The surface this nanobody covers on its target, a UPF0102 protein from Bacteroidota (SAMN05444285_12210, possibly just one domain of it), takes in a helix, neighboring strands and nearby loops. It mixes hydrophobic side chains with many acidic ones.

Target sequence: MVSTRELGDIAEGLAQDYLRKLGYEIKATNWYHGHLELDIVAQDGNELVIVEVKARSGLRYEHPSEAVTNSKIKRIVEAADAYIIEHESELDTRFDVITVIFFQQGHELEHFKDAFYPTM

Starting nanobody: QVQLQESGGGLVQAGDSLRLSCAASGRTRRIKNMGWFRQAPGKEREFVAGIRLSDGSTHYADFVKGRFTISRDNVKNTVYLQMNSLKPEDTAVYYCAAARFKTSLEYELLYAYWGQGTQVTVSS

Computed backbone of the complex, before any changes:
Amino acid sequence: MVSTRELGDIAEGLAQDYLRKLGYEIKATNWYHGHLELDIVAQDGNELVIVEVKARSGLRYEHPSEAVTNSKIKRIVEAADAYIIEHESELDTRFDVITVIFFQQGHELEHFKDAFYPTM
Amino acid sequence: QVQLQESGGGLVQAGDSLRLSCAASGRTRRIKNMGWFRQAPGKEREFVAGIRLSDGSTHYADFVKGRFTISRDNVKNTVYLQMNSLKPEDTAVYYCAAARFKTSLEYELLYAYWGQGTQVTVSS
Repeated sequence: MVSTRELGDIAEGLAQDYLRKLGYEIKATNWYHGHLELDIVAQDGNELVIVEVKARSGLRYEHPSEAVTNSKIKRIVEAADAYIIEHESELDTRFDVITVIFFQQGHELEHFKDAFYPTM
Repeated sequence: QVQLQESGGGLVQAGDSLRLSCAASGRTRRIKNMGWFRQAPGKEREFVAGIRLSDGSTHYADFVKGRFTISRDNVKNTVYLQMNSLKPEDTAVYYCAAARFKTSLEYELLYAYWGQGTQVTVSS
């Protein structure tokens, strides 16, 4: 069994490969600004896409809104704003979540576009 | 960095109107959404109205029911909330918010910049 950090690193690699196959351009990975961090910054056509990657081991996956807390969403939004300012991006911004669930053999990857809507 | 300054709040009677203003200053380029939220004592902050600065499209909370209108002046970097037919239930601190994101207008967590708030009090 690999560590939680190693699962996260593997999941981020899988997410990047998935996004490239969809035709996204990867702009940054593990981007830091002070204490703020973004897992993946990508471009999908004319949209800047901020992707949070969640890795888990097991058979069950919780709802996407339960995978990213409101406090984490707030930090991601702050980090995205800093990225936009620093890189002078003119693109519209979208926030996505990619979940990767690891099993003994293989994984399941799921991509949730515009995932920061309330789950009501 | 963006600074937001609300104005126009006050004490009014039920049925009256008020017009709130929110002036944005600082690095206002690329702000894409602006909106109004409110917080009554003991309650969670809630969405009131939002506007997309690129095309002027708007979205309103259901409780507004046509009583409020959000508008913009891109030259002055200002948005307005015209509040008509005010009710005691509208008593709250009204906050202006801004985002560089072209996403949902009503989702509070997507707004990175917030004003200090302006009090609106509607007496019966």

Numbering runs sequentially along each chain, with no antibody scheme. All structures and binding effects here are predicted by computer, and none has been measured. Each candidate adds mutations to the reference, the best design so far, and is compared with it.

We begin with R29Y/S104M. The nanobody's R29, in CDR1, only grazes the target's E90, while S104, in CDR3, rests against its Y117. The pair is expected to reduce affinity sharply. No reliable binding pose emerges, so it is unclear whether the lost charge or the added bulk is responsible.

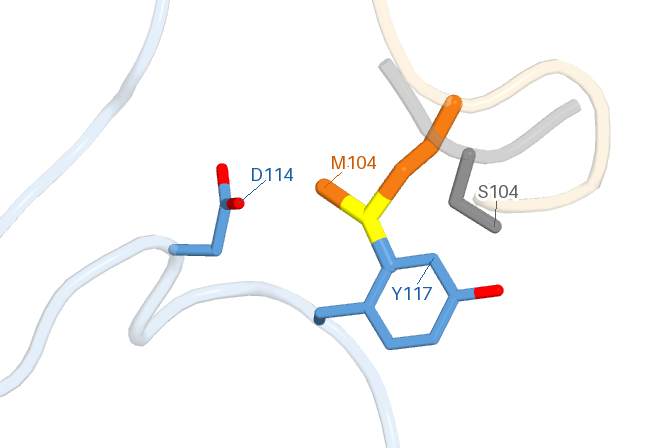
S104M near the target's D114 and Y117, with the old side chain gray, the new one orange and target residues blue. These views use one predicted model apiece and draw its polar contacts as dashes; the description keeps to bonds found in a majority of the models.

F101Y/Y107G alters two aromatics in CDR3. F101 sits among the target's V77, A80, D81, I84, T93 and F95, and Y107 lies against its F116, Y117 and P118. In silico, this candidate underperforms badly and finds no convincing pose. A hydroxyl may be unwelcome in the largely hydrophobic site at 101, and glycine gives up a whole ring of packing.

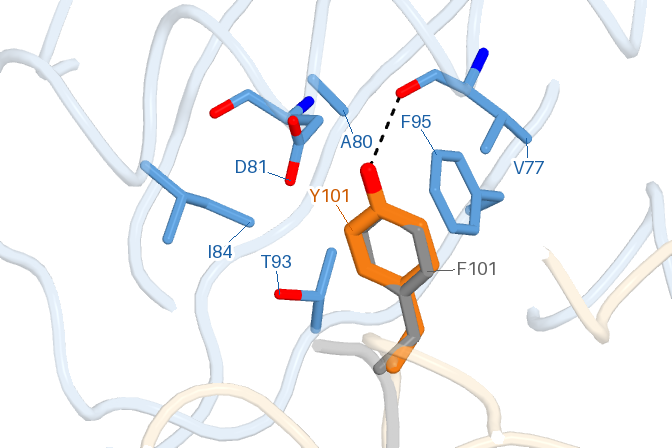
F101Y among the target's V77, A80, D81, I84, T93 and F95.

F101I/T103R changes the same phenylalanine along with T103, which brushes the target's T93 and R94. A large enhancement in affinity is expected, and this becomes the reference. I101 keeps contact with the target's A80, T93 and F95. R103 forms salt bridges with its E47 and D114, hydrogen-bonds to the T93 backbone and packs against Y117. Those acids probably outweigh repulsion from the target's nearby R94, though the two mutations cannot be credited separately.

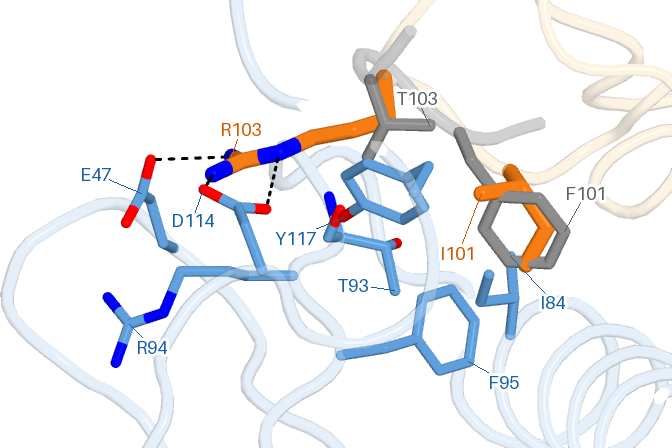
F101I/T103R with the target's E47, T93, R94, F95, D114 and Y117.

Next comes K102R/Y107N. The nanobody's K102 makes a salt bridge with the target's D92 and a backbone hydrogen bond with T93, while Y107 leans on Y117 and P118. The candidate heavily underperforms in silico, with no dependable pose. Arginine preserves the charge, which makes the lost ring the likelier cause.

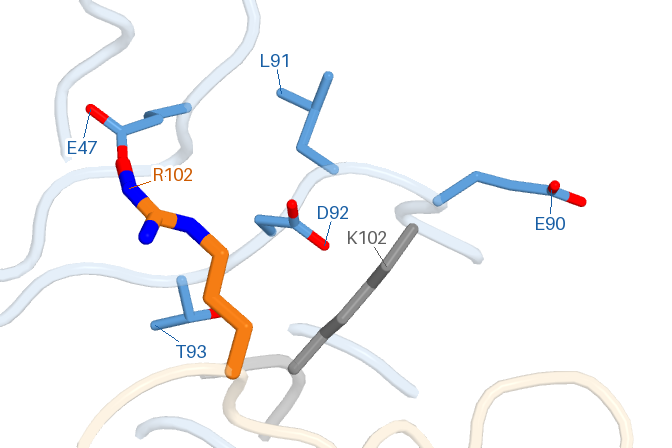
K102R beside the target's E90, D92 and T93.

R103Y/Y107D replaces the arginine bridging the target's E47 and D114, plus the tyrosine on its Y117 and P118. Affinity is expected to fall steeply, and the pose is again uncertain. Removing a positive charge and adding a negative one plausibly suits this acidic surface poorly.

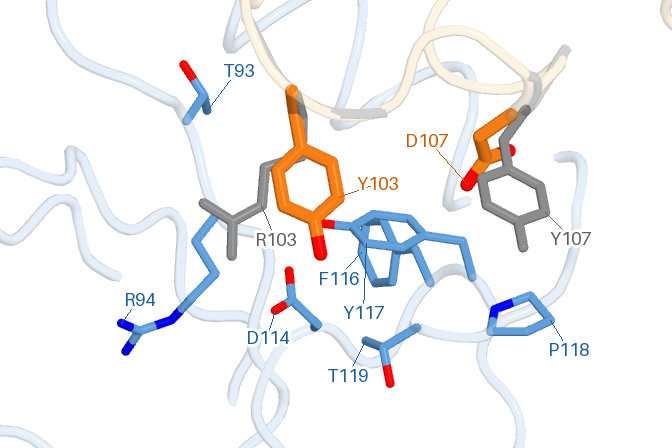
R103Y/Y107D laid onto the reference's pose, near the target's R94, D114, F116 and Y117.

In E106R/A112V, the nanobody's E106 has no lasting contact, and A112 touches the target's D81. This pair outperforms in silico and is carried forward. R106 reaches the target's M120, and V112 spreads across V77, E78 and D81 on the helix. Fuller packing, a more favorable overall charge or both could explain the gain.

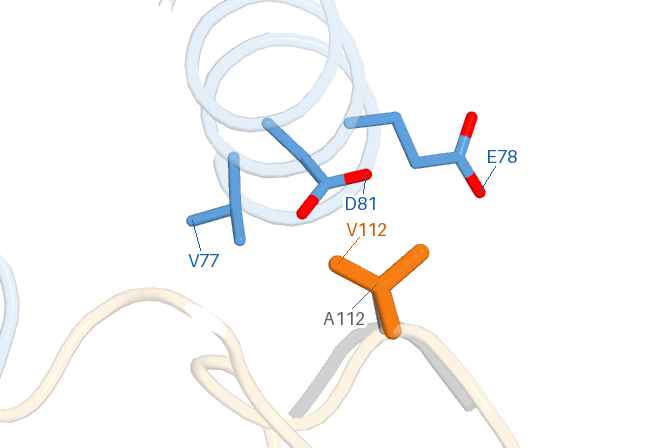
A112V against the target's V77, E78 and D81.

R103T/Y107H restores the original threonine and swaps a ring. In the reference, R103 pairs with the target's E47, D92 and D114, and Y107 packs on F116 and Y117, hydrogen-bonding to the F116 backbone. The mutations are expected to reduce affinity greatly. T103 makes no salt bridges and H107 retains only the target's Y117, so both losses probably matter.

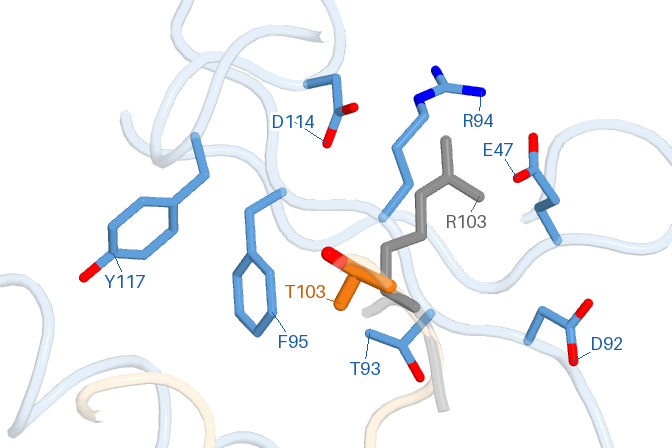
R103T facing the target's E47, D92, R94 and D114.

D55S/L110M combines a CDR2 aspartate that has no steady contact with a leucine resting on the target's F95. Predicted affinity is about the same, so the reference stays. S55 remains out of contact, and M110 adds the target's V77, but contacts elsewhere with I84 and M120 disappear, perhaps offsetting it.

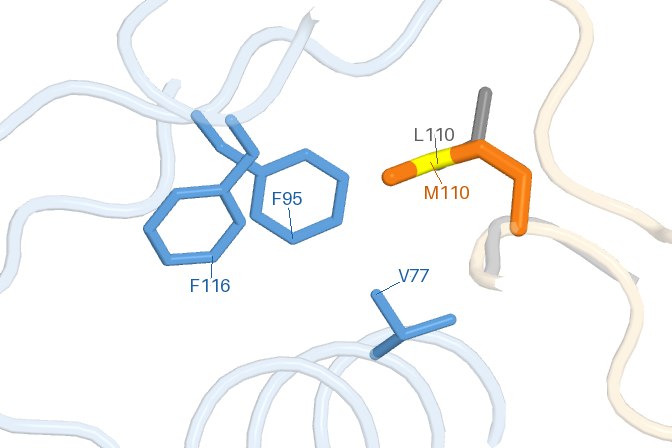
L110M near the target's V77, F95 and F116.

K102R/L110M changes that leucine together with the lysine lying against the target's D92. In silico it is a draw, and neither mutation is kept. R102 forms a salt bridge with the target's D92, and M110 touches V77, F95 and Y117. Both conservative swaps seem tolerated, which points further to Y107N as the trouble in K102R/Y107N.

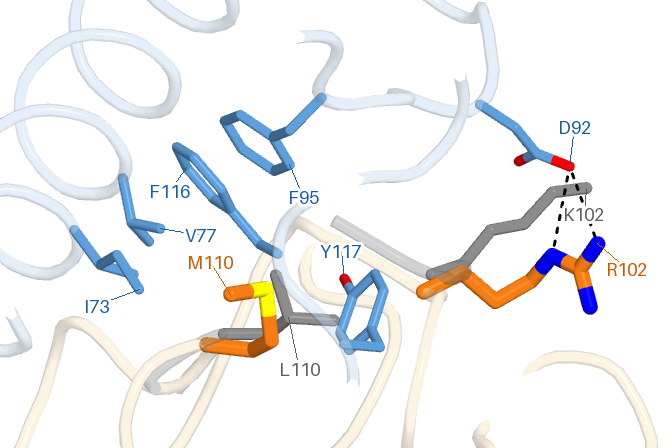
K102R/L110M with the target's V77, D92, F95 and Y117.

Now consider R100M/L110F. The nanobody's R100 lies along the target's D81, I84 and I85, forming a salt bridge with D81, while L110 meets F95. A large reduction in affinity is expected. M100 keeps only packing against the target's D81, and F110 touches V77 instead of F95. The missing charge and a poorly fitting ring are both plausible causes.

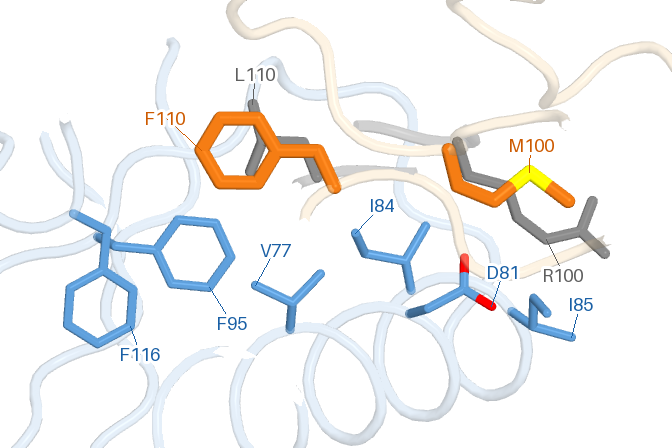
R100M/L110F with the target's V77, D81, I84, I85 and F95.

With I101L/Y113T, the isoleucine on the target's I84, T93 and F95 changes, as does the tyrosine that packs against and hydrogen-bonds to its D81. The result underperforms by a wide margin in silico. L101 keeps those neighbors and adds the target's V77, but T113 loses steady contact, suggesting that threonine is too short.

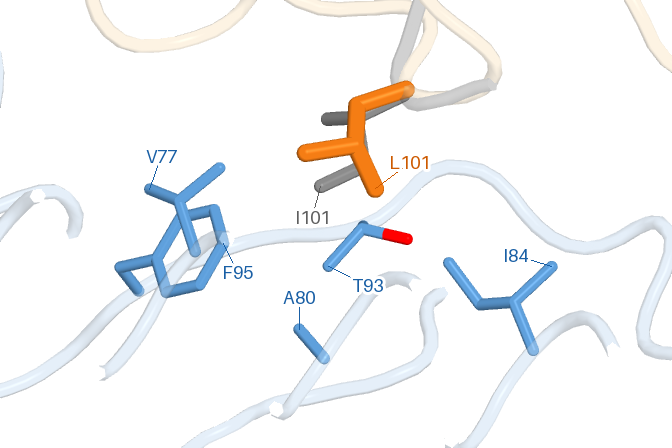
I101L among the target's V77, I84, T93 and F95.

L109M/Y113R pairs that tyrosine with the leucine covering the target's N70 and I73. It is expected to reduce affinity. M109 holds only the target's I73, and R113 merely skims E78 and D81. Evidently a positive charge near acids does not guarantee a salt bridge.

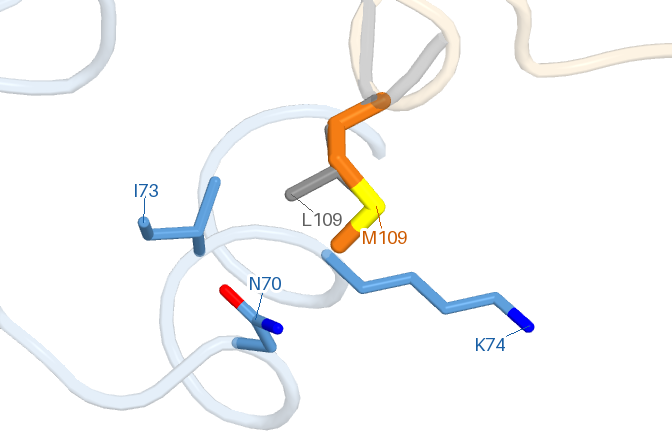
L109M beside the target's N70, I73 and K74.

R100H/L110Y returns to the arginine paired with the target's D81 and the leucine on its F95. This candidate underperforms in silico. Y110 stays on the target's F95, while H100 hydrogen-bonds to D81 and touches I85 but loses I84. A hydrogen bond may be only a partial substitute for the salt bridge.

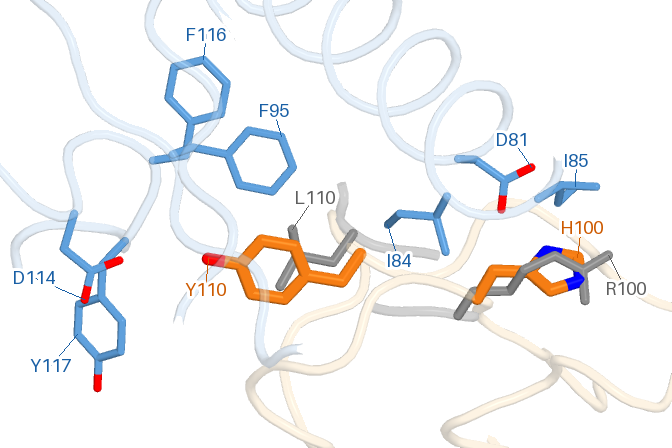
R100H/L110Y with the target's D81, I84, I85 and F95.

R103Y/Y113S replaces the arginine among the target's E47, D92 and D114 and the tyrosine on its D81. Expected affinity is much reduced. Y103 hydrogen-bonds to the target's D114 and packs on F95 and Y117, while S113 makes no stable contact. The new packing apparently cannot repay what both positions lose.

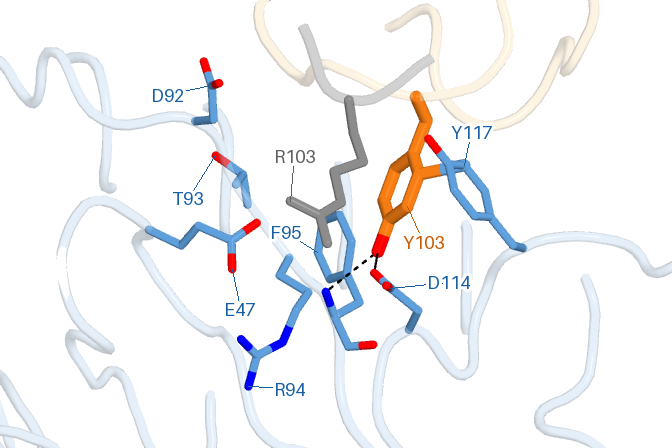
R103Y with the target's E47, D92, F95, D114 and Y117.

K102R/R103L changes adjacent residues, the lysine on the target's D92 and the arginine in that acidic cluster. It severely underperforms in silico, yielding no trustworthy pose. Since K102R was tolerated earlier, the uncharged leucine is the main suspect.

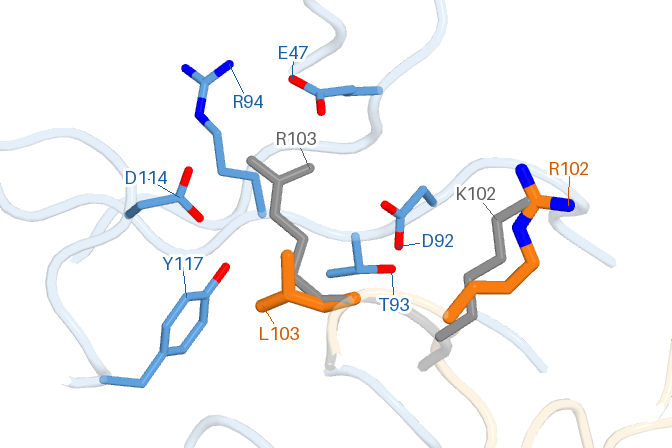
K102R/R103L laid onto the reference's pose, near the target's E47, D92 and D114.

R27K/R30N moves to CDR1, where R27 grazes the target's I85 and R30 forms salt bridges with its E88 and E90. Little change in affinity is expected, and the reference stands. K27 drifts out of contact and N30 only brushes the target's S89 and E90, so these loop salt bridges seem dispensable.

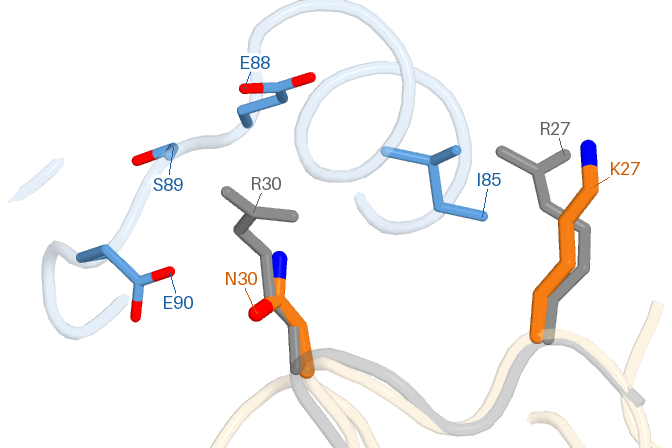
R27K/R30N near the target's I85, E88, S89 and E90.

R30L/K102R replaces that same arginine on the target's E88 and E90, plus the lysine on its D92. The pair is expected to enhance affinity and becomes the reference. L30 packs against both glutamates without salt bridges, and R102 stays on the target's D92. K102R brought no gain alongside L110M, hinting at a role for L30, but the contacts do not explain the improvement.

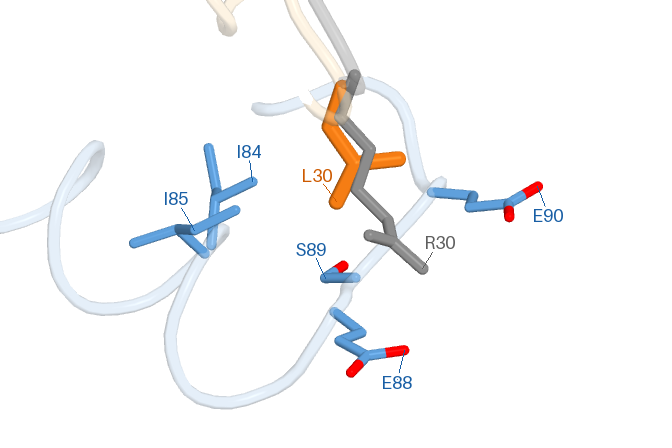
R30L beside the target's E88, S89 and E90.

L109R/Y113I changes the leucine on the target's N70 and I73 and the tyrosine on its D81. In silico, it underperforms. R109 makes only glancing contacts, I113 has no steady one, and the nanobody's Y107 loses hold of the target's F116. Weaker packing at several points is the likely reason.

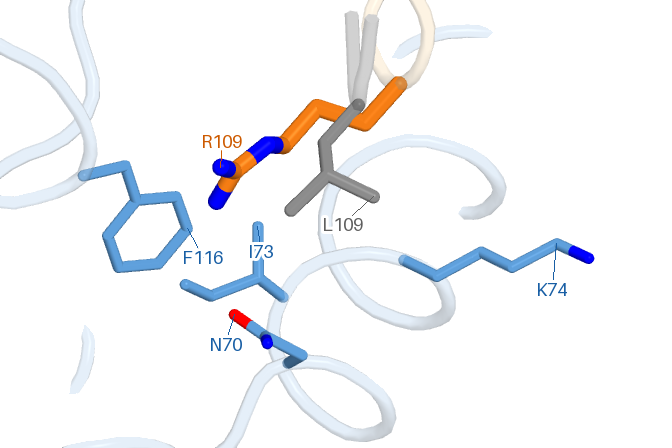
L109R near the target's N70, I73, K74 and F116.

The best design overall carries R30L/F101I/K102R/T103R/E106R/A112V. It far outperforms the starting nanobody in silico, and its interface is predicted with confidence.

Final nanobody: QVQLQESGGGLVQAGDSLRLSCAASGRTRLIKNMGWFRQAPGKEREFVAGIRLSDGSTHYADFVKGRFTISRDNVKNTVYLQMNSLKPEDTAVYYCAAARIRRSLRYELLYVYWGQGTQVTVSS

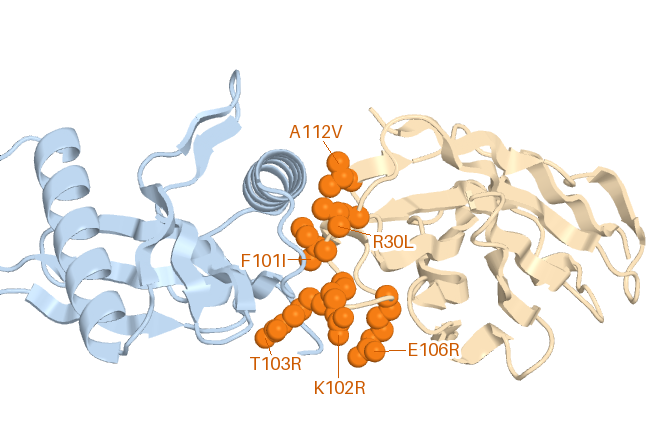
The final complex, with the target pale blue, the nanobody pale orange and side chains that differ from the start as orange spheres.

The predictions favor an interface carried by CDR3, with arginine at 103 for the target's E47, D92 and D114, and at 100 for its D81. They favor tyrosine at 107 against the target's F116 and Y117, and at 113 against its D81. Aliphatic side chains fill in between: isoleucine at 101 and leucine or methionine at 110 on the target's F95, with leucine at 109 and valine at 112 along the helix. Position 102 accepts lysine or arginine, the best design also has arginine at 106, and 30 needs no charge.

The changes to avoid, according to these models, are removing the charge at 100 or 103, replacing either tyrosine or L109, and putting an aromatic ring at 110. Because every mutation came with a partner, these preferences remain inferences from the pattern across candidates.